Student: The target is a DNA mismatch repair protein from Microbacteriaceae, possibly one domain of it.

Target sequence: MTTLAFTGSQAVTRPGLHLVQLHDELWRVTRPSGDVLGYVEQFRVRAGLRFRAKRFIARQRRFVEMGEFWSMDDAVDCFGF

Starting antibody Fv: VH: QVQLQESGPGLVKPSETLSLTCTVSGFSVTQPVMHWVRQAPGKGLEWLGVIFAVRFTYYNTPFTSRLTISVDTSKNQFSLKLSSVTAADTAVYYCARFRNLALAHWGQGTLVTVSS VL: EIVLTQSPDFQSVTPKEKVTITCRASQSVGGALHWYQQKPDQSPKLLIKHANQLESGIPSRFSGSGSGTDFTLTINSLEAEDAATYYCQQNYEEPWTFGQGTKLEIK

Modelled complex:
Amino acid sequence: MTTLAFTGSQAVTRPGLHLVQLHDELWRVTRPSGDVLGYVEQFRVRAGLRFRAKRFIARQRRFVEMGEFWSMDDAVDCFGF
Amino acid sequence: QVQLQESGPGLVKPSETLSLTCTVSGFSVTQPVMHWVRQAPGKGLEWLGVIFAVRFTYYNTPFTSRLTISVDTSKNQFSLKLSSVTAADTAVYYCARFRNLALAHWGQGTLVTVSS
Amino acid sequence: EIVLTQSPDFQSVTPKEKVTITCRASQSVGGALHWYQQKPDQSPKLLIKHANQLESGIPSRFSGSGSGTDFTLTINSLEAEDAATYYCQQNYEEPWTFGQGTKLEIK
């Protein structure tokens, strides 16, 4: 899906990407045009906070869990390609 | 300090498999987004594919049937295998680390010549 | 796939001149356009990321501009060490693609 209606969620801008916070621990990753690339989830483990990146891969027509990371920046790198 | 070093045989016979290794240091192989790019002599850069932390891979369309990119976390190594090579696969092969939304770190490259 | 067309393919330039290289995308890439420098017998080096962000350690005489389909790399006062081939690259959508390159030589 290339266009979604926003509900007034908080947005965080990165170069070439927008992160729209949907819930306390969930962000939608979009292009500035609004095209949805995937999602980042925050979750707590014993050692602290981690971030999980899930990206839609158009050629494979599915969401792929790209990995779990200790920082939002590392998770967001999964969407720059 | 991030460092990347490609290695492998410089000469490969037609129809055989080209096999390269990228040894990395200065970051965790469990987190990287790593790319392979090649450059035929005197030509431009050609993107080959990417591997993500969970070993998900994505290959450029011409290579989907011949290319395998993999990681060995115990050795801090990324690998490229390209099967059924021809003279058109002669190139300098680079591994590159994707960081902060761009290819920020590149290896020095290794020339692979495909010749009988 | 997104085709990036650079102009010019080759330019012979005099030190201290201002040099402009363009990159045109076959469809919008937003700001997901990056510039690399490759000197002879060396690997590419990132110069500009996201159209206009200078990479750490790159001299300020380099700058980038543009968005969407039309992008420019500028060298404001060319130095002899800037003789190289320059590539634009998009990571807006797979497959990633590079421009064909622009070679700068010193007169």

Tutor: Every structure and binding outcome here comes from prediction, not measurement.

Student: With each chain numbered sequentially, the first candidate carries VH Phe98Tyr, VH Arg99Tyr and VL Tyr92Val. Do these mutations hurt binding?

Tutor: Yes, predicted binding is far weaker. In the starting design, VH Arg99 forms salt bridges with target Asp74 and Asp77, VH Phe98 rests against target Asp77 and Gly80, and VL Tyr92 meets target Arg31. Removing a positive charge beside two aspartates is plausibly costly, but the candidate cannot be placed reliably, and no single mutation can be blamed.

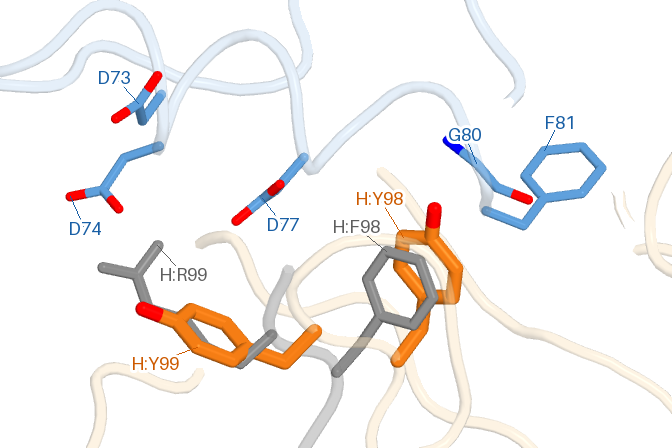
VH Phe98Tyr and Arg99Tyr near target Asp74, Asp77 and Gly80, with old side chains gray, new ones orange and target residues blue. Here and below, any dashes link polar atoms that lie close in one sampled model; a bond that most other predictions lack is treated as absent in the text.

Student: Does the candidate with VH Val50Phe, Ala53Phe and Val54Trp lose affinity?

Tutor: Yes, it is predicted to. VH Val50 touches target Phe81, VH Val54 touches target Met66, and VH Ala53 just grazes target Met66 and Phe69. Three bulky rings may crowd CDR-H2, though there is no dependable bound structure to confirm that.

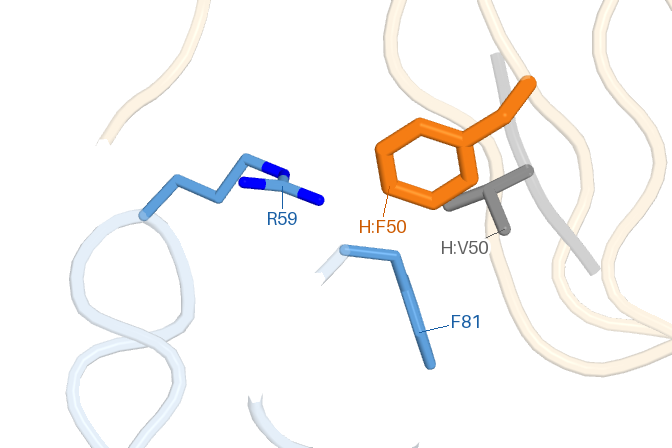
VH Val50Phe with target Arg59 and Phe81.

Student: Which binds more strongly, VH Phe52Ile or the running best?

Tutor: Neither; they look equivalent in the predictions. The phenylalanine lies against target Met66, Cys78 and Phe81, and isoleucine keeps all but Cys78. Meanwhile VH Phe98 reaches target Phe81, and VH Val54 leaves target Met66. Another hydrophobic side chain seems adequate here, but the starting design remains the running best.

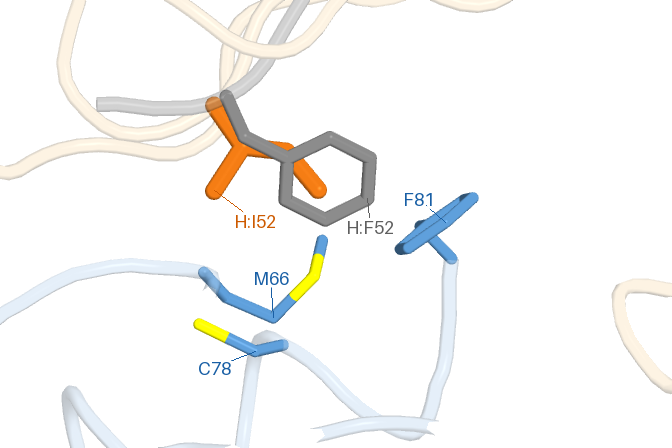
VH Phe52Ile with target Met66, Cys78 and Phe81.

Student: Does the candidate with VL Tyr92Phe and Trp96Phe bind more tightly?

Tutor: No, it is modelled to bind about as tightly, so neither mutation is kept. VL Phe92 preserves the packing and backbone hydrogen bond with target Arg31, neither of which needs a hydroxyl. The smaller ring of VL Phe96 still meets target Phe81, although VH Val50 no longer does.

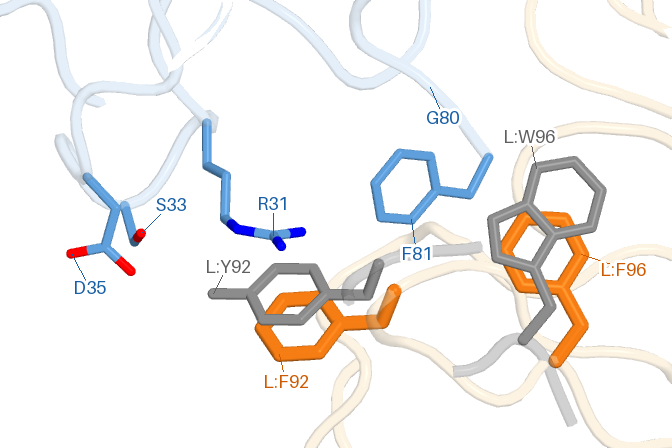
VL Tyr92Phe and Trp96Phe with target Arg31, Gly80 and Phe81.

Student: Does VH Val54Ser leave binding intact?

Tutor: Yes, and it greatly improves predicted binding, giving a new running best. Valine only leans on target Met66. Serine keeps that contact and hydrogen-bonds to the backbone of target Glu65 and Met66, while the backbones of VH Ala53 and Ser54 both bond to that of Met66. A small polar residue probably lets the loop settle against this strand. Elsewhere, VH Leu101 gains target Pro15 and VH Tyr58 loses target Phe81.

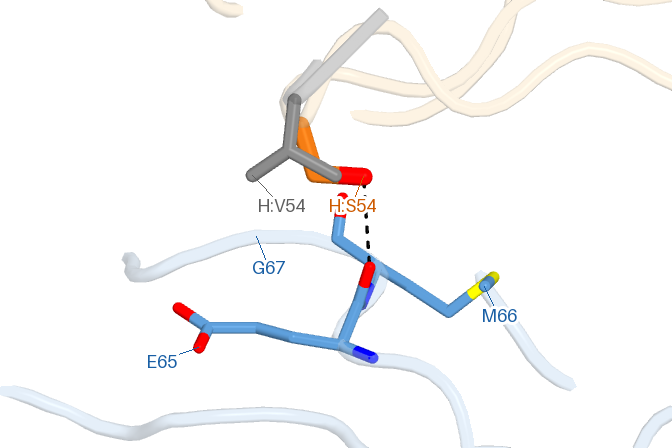
VH Val54Ser with target Glu65, Met66 and Gly67.

Student: Do VH Ala53Met, VL His50Lys and VL Glu94Gln together hurt binding?

Tutor: Yes, computed binding falls sharply. In the running best, VH Ala53 bonds to the target Met66 backbone, VL His50 touches target Pro15, and VL Glu94 forms a salt bridge with target Arg55. Glutamine lacks that charge, and methionine might crowd the strand, but the modelled arrangement is too uncertain to identify a cause.

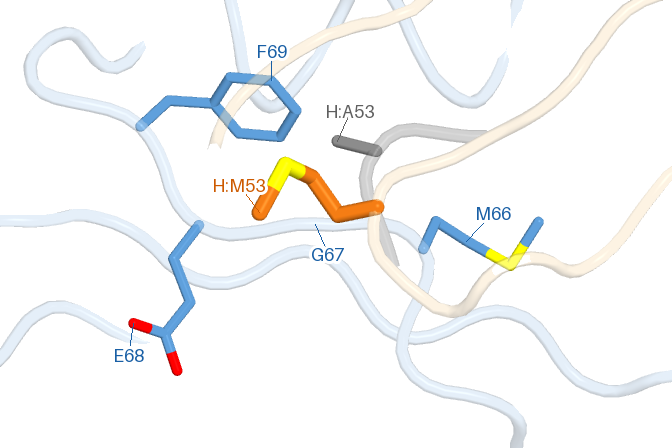
VH Ala53Met with target Met66, Gly67, Glu68 and Phe69.

Student: Does pairing VH Arg99Lys with VL Glu94Phe cost affinity?

Tutor: Yes, a loss is expected. VH Arg99 pairs with both target Asp74 and Asp77, whereas lysine pairs only with Asp74. VL Phe94 still touches target Phe81, but trades the salt bridge to target Arg55 for simple packing. Either lost charge pair could matter.

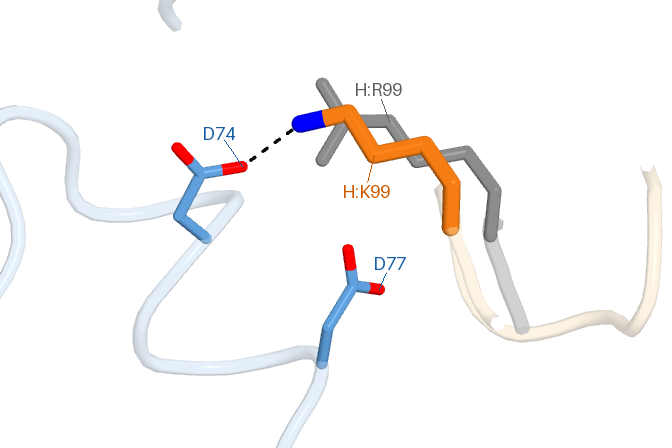
VH Arg99Lys with target Asp74 and Asp77.

Student: How does VL Glu94Phe alone rank against the running best?

Tutor: The running best is predicted to bind more strongly. Contact with target Phe81 survives, but the salt bridge with target Arg55 goes. This mutation is a setback by itself, probably because phenylalanine removes a polar interaction and supplies none in return.

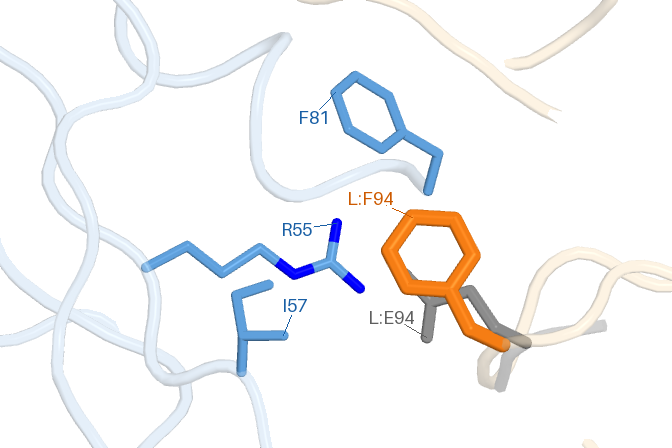
VL Glu94Phe with target Arg55, Ile57 and Phe81.

Student: Does the VH Phe52His candidate bind more tightly than the running best?

Tutor: No, less tightly, by prediction. Histidine stays against target Met66 but loses target Cys78. Isoleucine also loses that contact, with no clear penalty in the starting design, so histidine's greater polarity beside these hydrophobic residues is the likelier explanation.

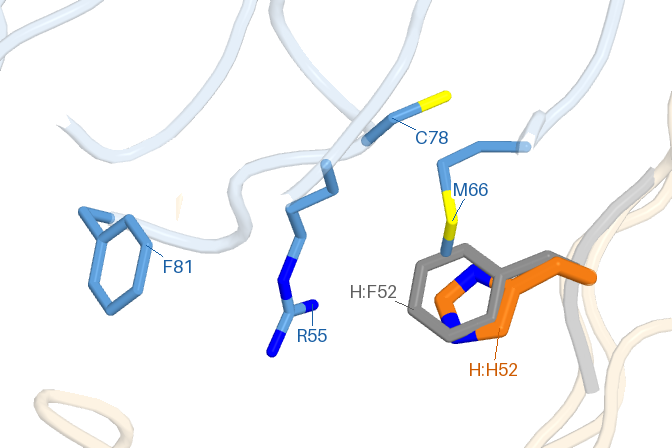
VH Phe52His with target Met66, Cys78 and Phe81.

Student: Do VH Phe56Tyr and VL Glu94Phe leave binding intact?

Tutor: No, they impair modelled binding. VH Tyr56 keeps the ring's contacts with target Ile57, Gln60, Val64 and Met66, and adds a hydrogen bond to Gln60. However, the salt bridge to target Arg55 disappears, and VH Phe52 slips off target Cys78. Since VL Glu94Phe is unfavorable alone, the tyrosine's own effect stays unclear.

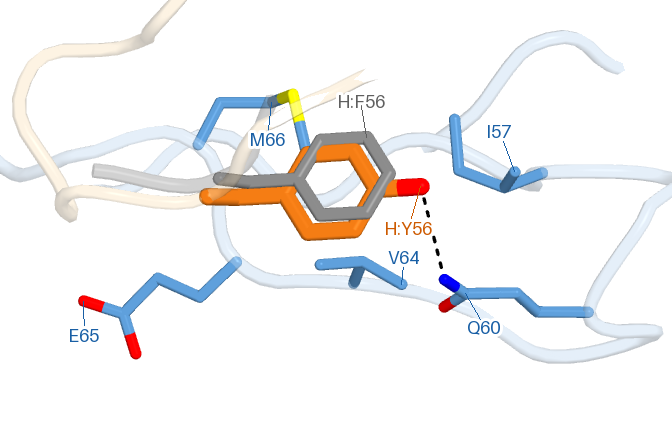
VH Phe56Tyr with target Ile57, Gln60, Val64 and Met66.

Student: Does VH Pro32Gly hurt binding?

Tutor: No, predicted binding is essentially unchanged, and the running best stands. Glycine allows more backbone freedom than proline, but neither makes lasting contact with the target from this CDR-H1 position. Elsewhere, VL Gln53 picks up target Pro15 while VH Phe56 lets go of target Gln60.

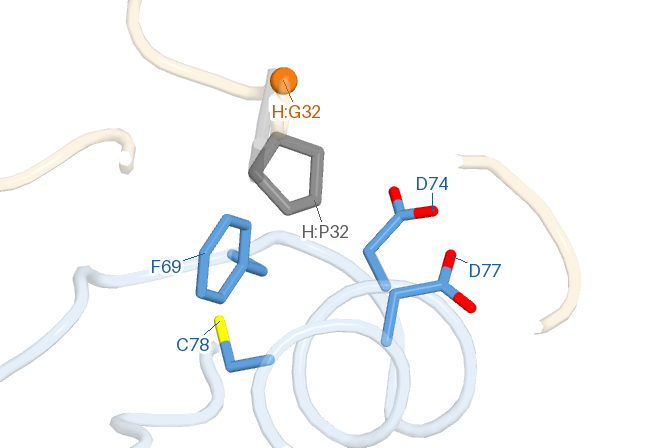
VH Pro32Gly with target Phe69, Asp74 and Asp77.

Student: Does the candidate combining VH Pro32Gly, VH Arg99Lys and VL Trp96Phe lose affinity?

Tutor: No, it gains predicted affinity, and all three mutations enter the running best. VH Gly32 still makes no steady contact, but its neighbors do: VH Gln31 touches target Trp70 and hydrogen-bonds to its backbone, and VH Val33 meets target Asp77. VL Phe96 touches target Gly80 as well as Phe81. In exchange, VH Lys99 keeps only the salt bridge to target Asp74, and VH Phe56 loses target Gln60. Glycine may help the loop adjust, but it is neutral alone, so the gain belongs to the combination.

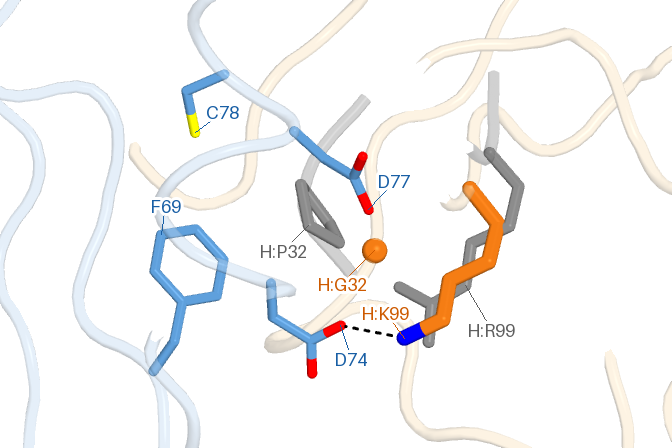
VH Arg99Lys and Pro32Gly with target Phe69, Asp74 and Asp77.

Student: Between VL His50Ile and the running best, which binds more strongly?

Tutor: The running best, according to the predictions. Both side chains touch target Pro15, so the local contact does not explain it. VH Val33 loses target Asp77 and VH Leu101 loses target Leu17, which suggests an indirect effect on how the heavy chain sits.

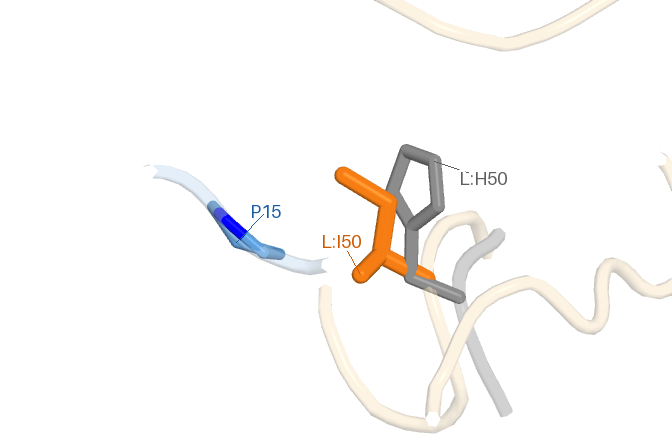
VL His50Ile with target Pro15.

Student: Does the candidate with VH Gln31Phe and VL Glu94Tyr bind more tightly?

Tutor: Yes, it is computed to bind more tightly and becomes the running best. VH Phe31 gives up glutamine's hydrogen bonds to the backbone of target Glu68 and Trp70, but stays against target Phe69 and Trp70, natural partners for an aromatic ring. VL Tyr94 loses the salt bridge to target Arg55, yet keeps touching target Phe81 and adds a hydrogen bond to its backbone. That bond may distinguish tyrosine from phenylalanine here, though neither mutation is tested alone.

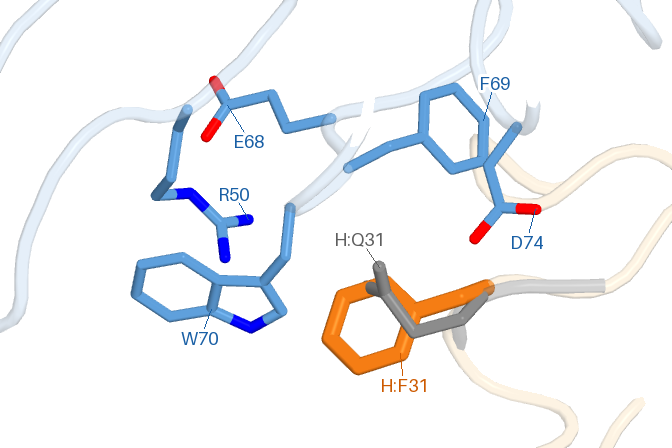
VH Gln31Phe with target Glu68, Phe69 and Trp70.

Student: Do VH Leu101Trp and VL Tyr94Trp leave binding intact?

Tutor: No, they are expected to impair it. VH Trp101 retains target Leu17 and the backbone hydrogen bond to target Asp77, but its other packing shifts from target Pro15, Val76 and Asp77 to Arg14, Phe79 and Gly80. VL Trp94 keeps both interactions with target Phe81 and adds target Arg55 and Ile57. However, VH Val33 and Phe98 both lose target Asp77, so the extra bulk may disturb the fit against that helix.

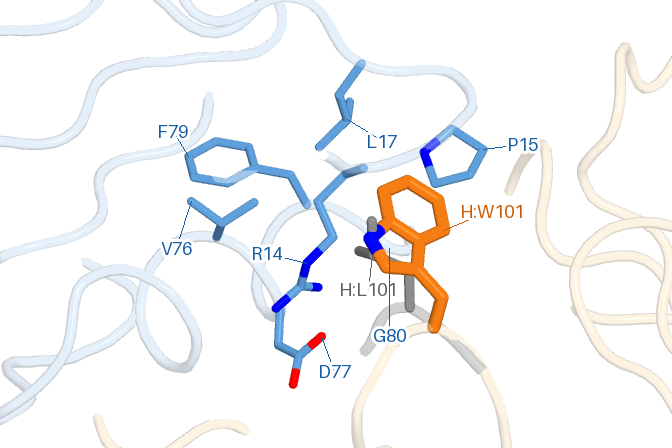
VH Leu101Trp with target Arg14, Pro15, Leu17, Val76, Asp77 and Phe79.

Student: Does VL Glu93Leu hurt binding?

Tutor: No, modelled binding stays about the same, and the mutation is not carried forward. Both residues touch target Phe81, and the glutamate has no salt bridge to lose, so its charge seems to matter little.

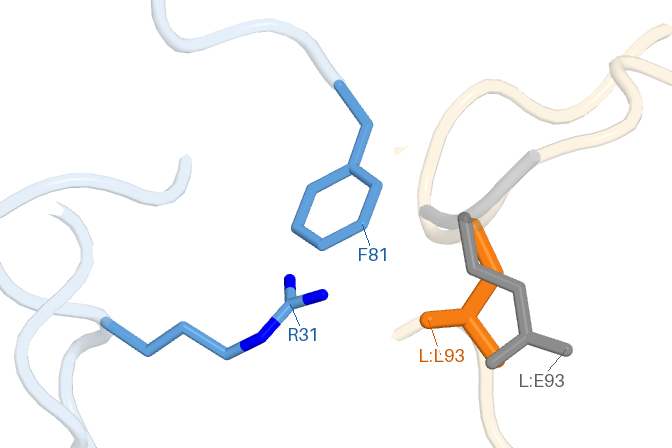
VL Glu93Leu with target Arg31 and Phe81.

Student: Does the candidate with VH Ser54Glu, VH Asn100His and VL Phe96Met lose affinity?

Tutor: Yes, the predicted loss is large. VH Glu54 no longer holds the target, forfeiting serine's hydrogen bonds to Glu65 and Met66. VH His100 keeps the backbone bond to target Asp77 and adds target Asp73. VL Met96 stays on target Phe81, joined by VH His35, Trp47 and Val50, but VL Tyr94 loses its hydrogen bond there and VH Phe31 loses target Phe69. Separation from the strand is the likeliest cause, though the mutations are not tested separately.

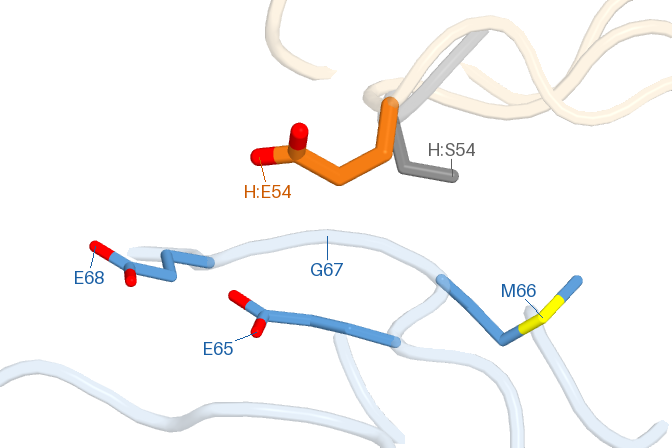
VH Ser54Glu with target Glu65, Met66, Gly67 and Glu68.

Student: Which design ranks highest overall?

Tutor: The one carrying VH Gln31Phe, Pro32Gly, Val54Ser and Arg99Lys, with VL Glu94Tyr and Trp96Phe. Its predicted binding is far stronger than the starting design's, and its interface is modelled with confidence.

Its sequence: VH: QVQLQESGPGLVKPSETLSLTCTVSGFSVTFGVMHWVRQAPGKGLEWLGVIFASRFTYYNTPFTSRLTISVDTSKNQFSLKLSSVTAADTAVYYCARFKNLALAHWGQGTLVTVSS VL: EIVLTQSPDFQSVTPKEKVTITCRASQSVGGALHWYQQKPDQSPKLLIKHANQLESGIPSRFSGSGSGTDFTLTINSLEAEDAATYYCQQNYEYPFTFGQGTKLEIK

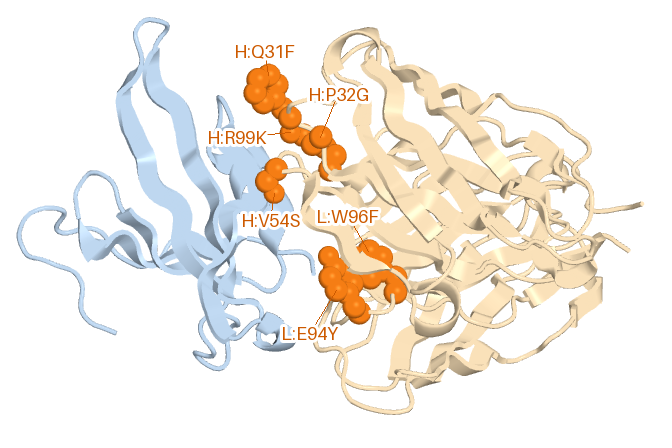
The whole final complex, with the target pale blue, the binder pale orange and side chains that differ from the start as orange spheres.

Student: What does this target want from a binder?

Tutor: Most clearly, the predictions favor a small hydrogen-bonding residue at VH 54, where serine and the neighboring alanine engage the target backbone around Met66. They favor hydrophobic packing nearby, with VH Phe52 against target Met66 and Cys78, and VH Phe56 against target Ile57, Val64 and Met66.

At the target's acidic helix, the favored design places a positive charge at VH 99 beside Asp74, with backbone hydrogen bonds from VH Asn100 and Leu101 to Asp77. Around target Phe81, it has a ring at VL 96 and a residue able to make a polar contact at VL 94. Tyrosine there, like VH Phe31 against target Phe69 and Trp70, has support only in combination, as does VH Gly32.

The predictions argue against valine at VH 54, histidine at VH 52, isoleucine at VL 50 and phenylalanine at VL 94. Less directly, they discourage bulky residues at VH 53 and 54, glutamate at VH 54, an uncharged VH 99, and tryptophans at both VH 101 and VL 94. Across these candidates, they favor a close, chemically matched fit over added bulk.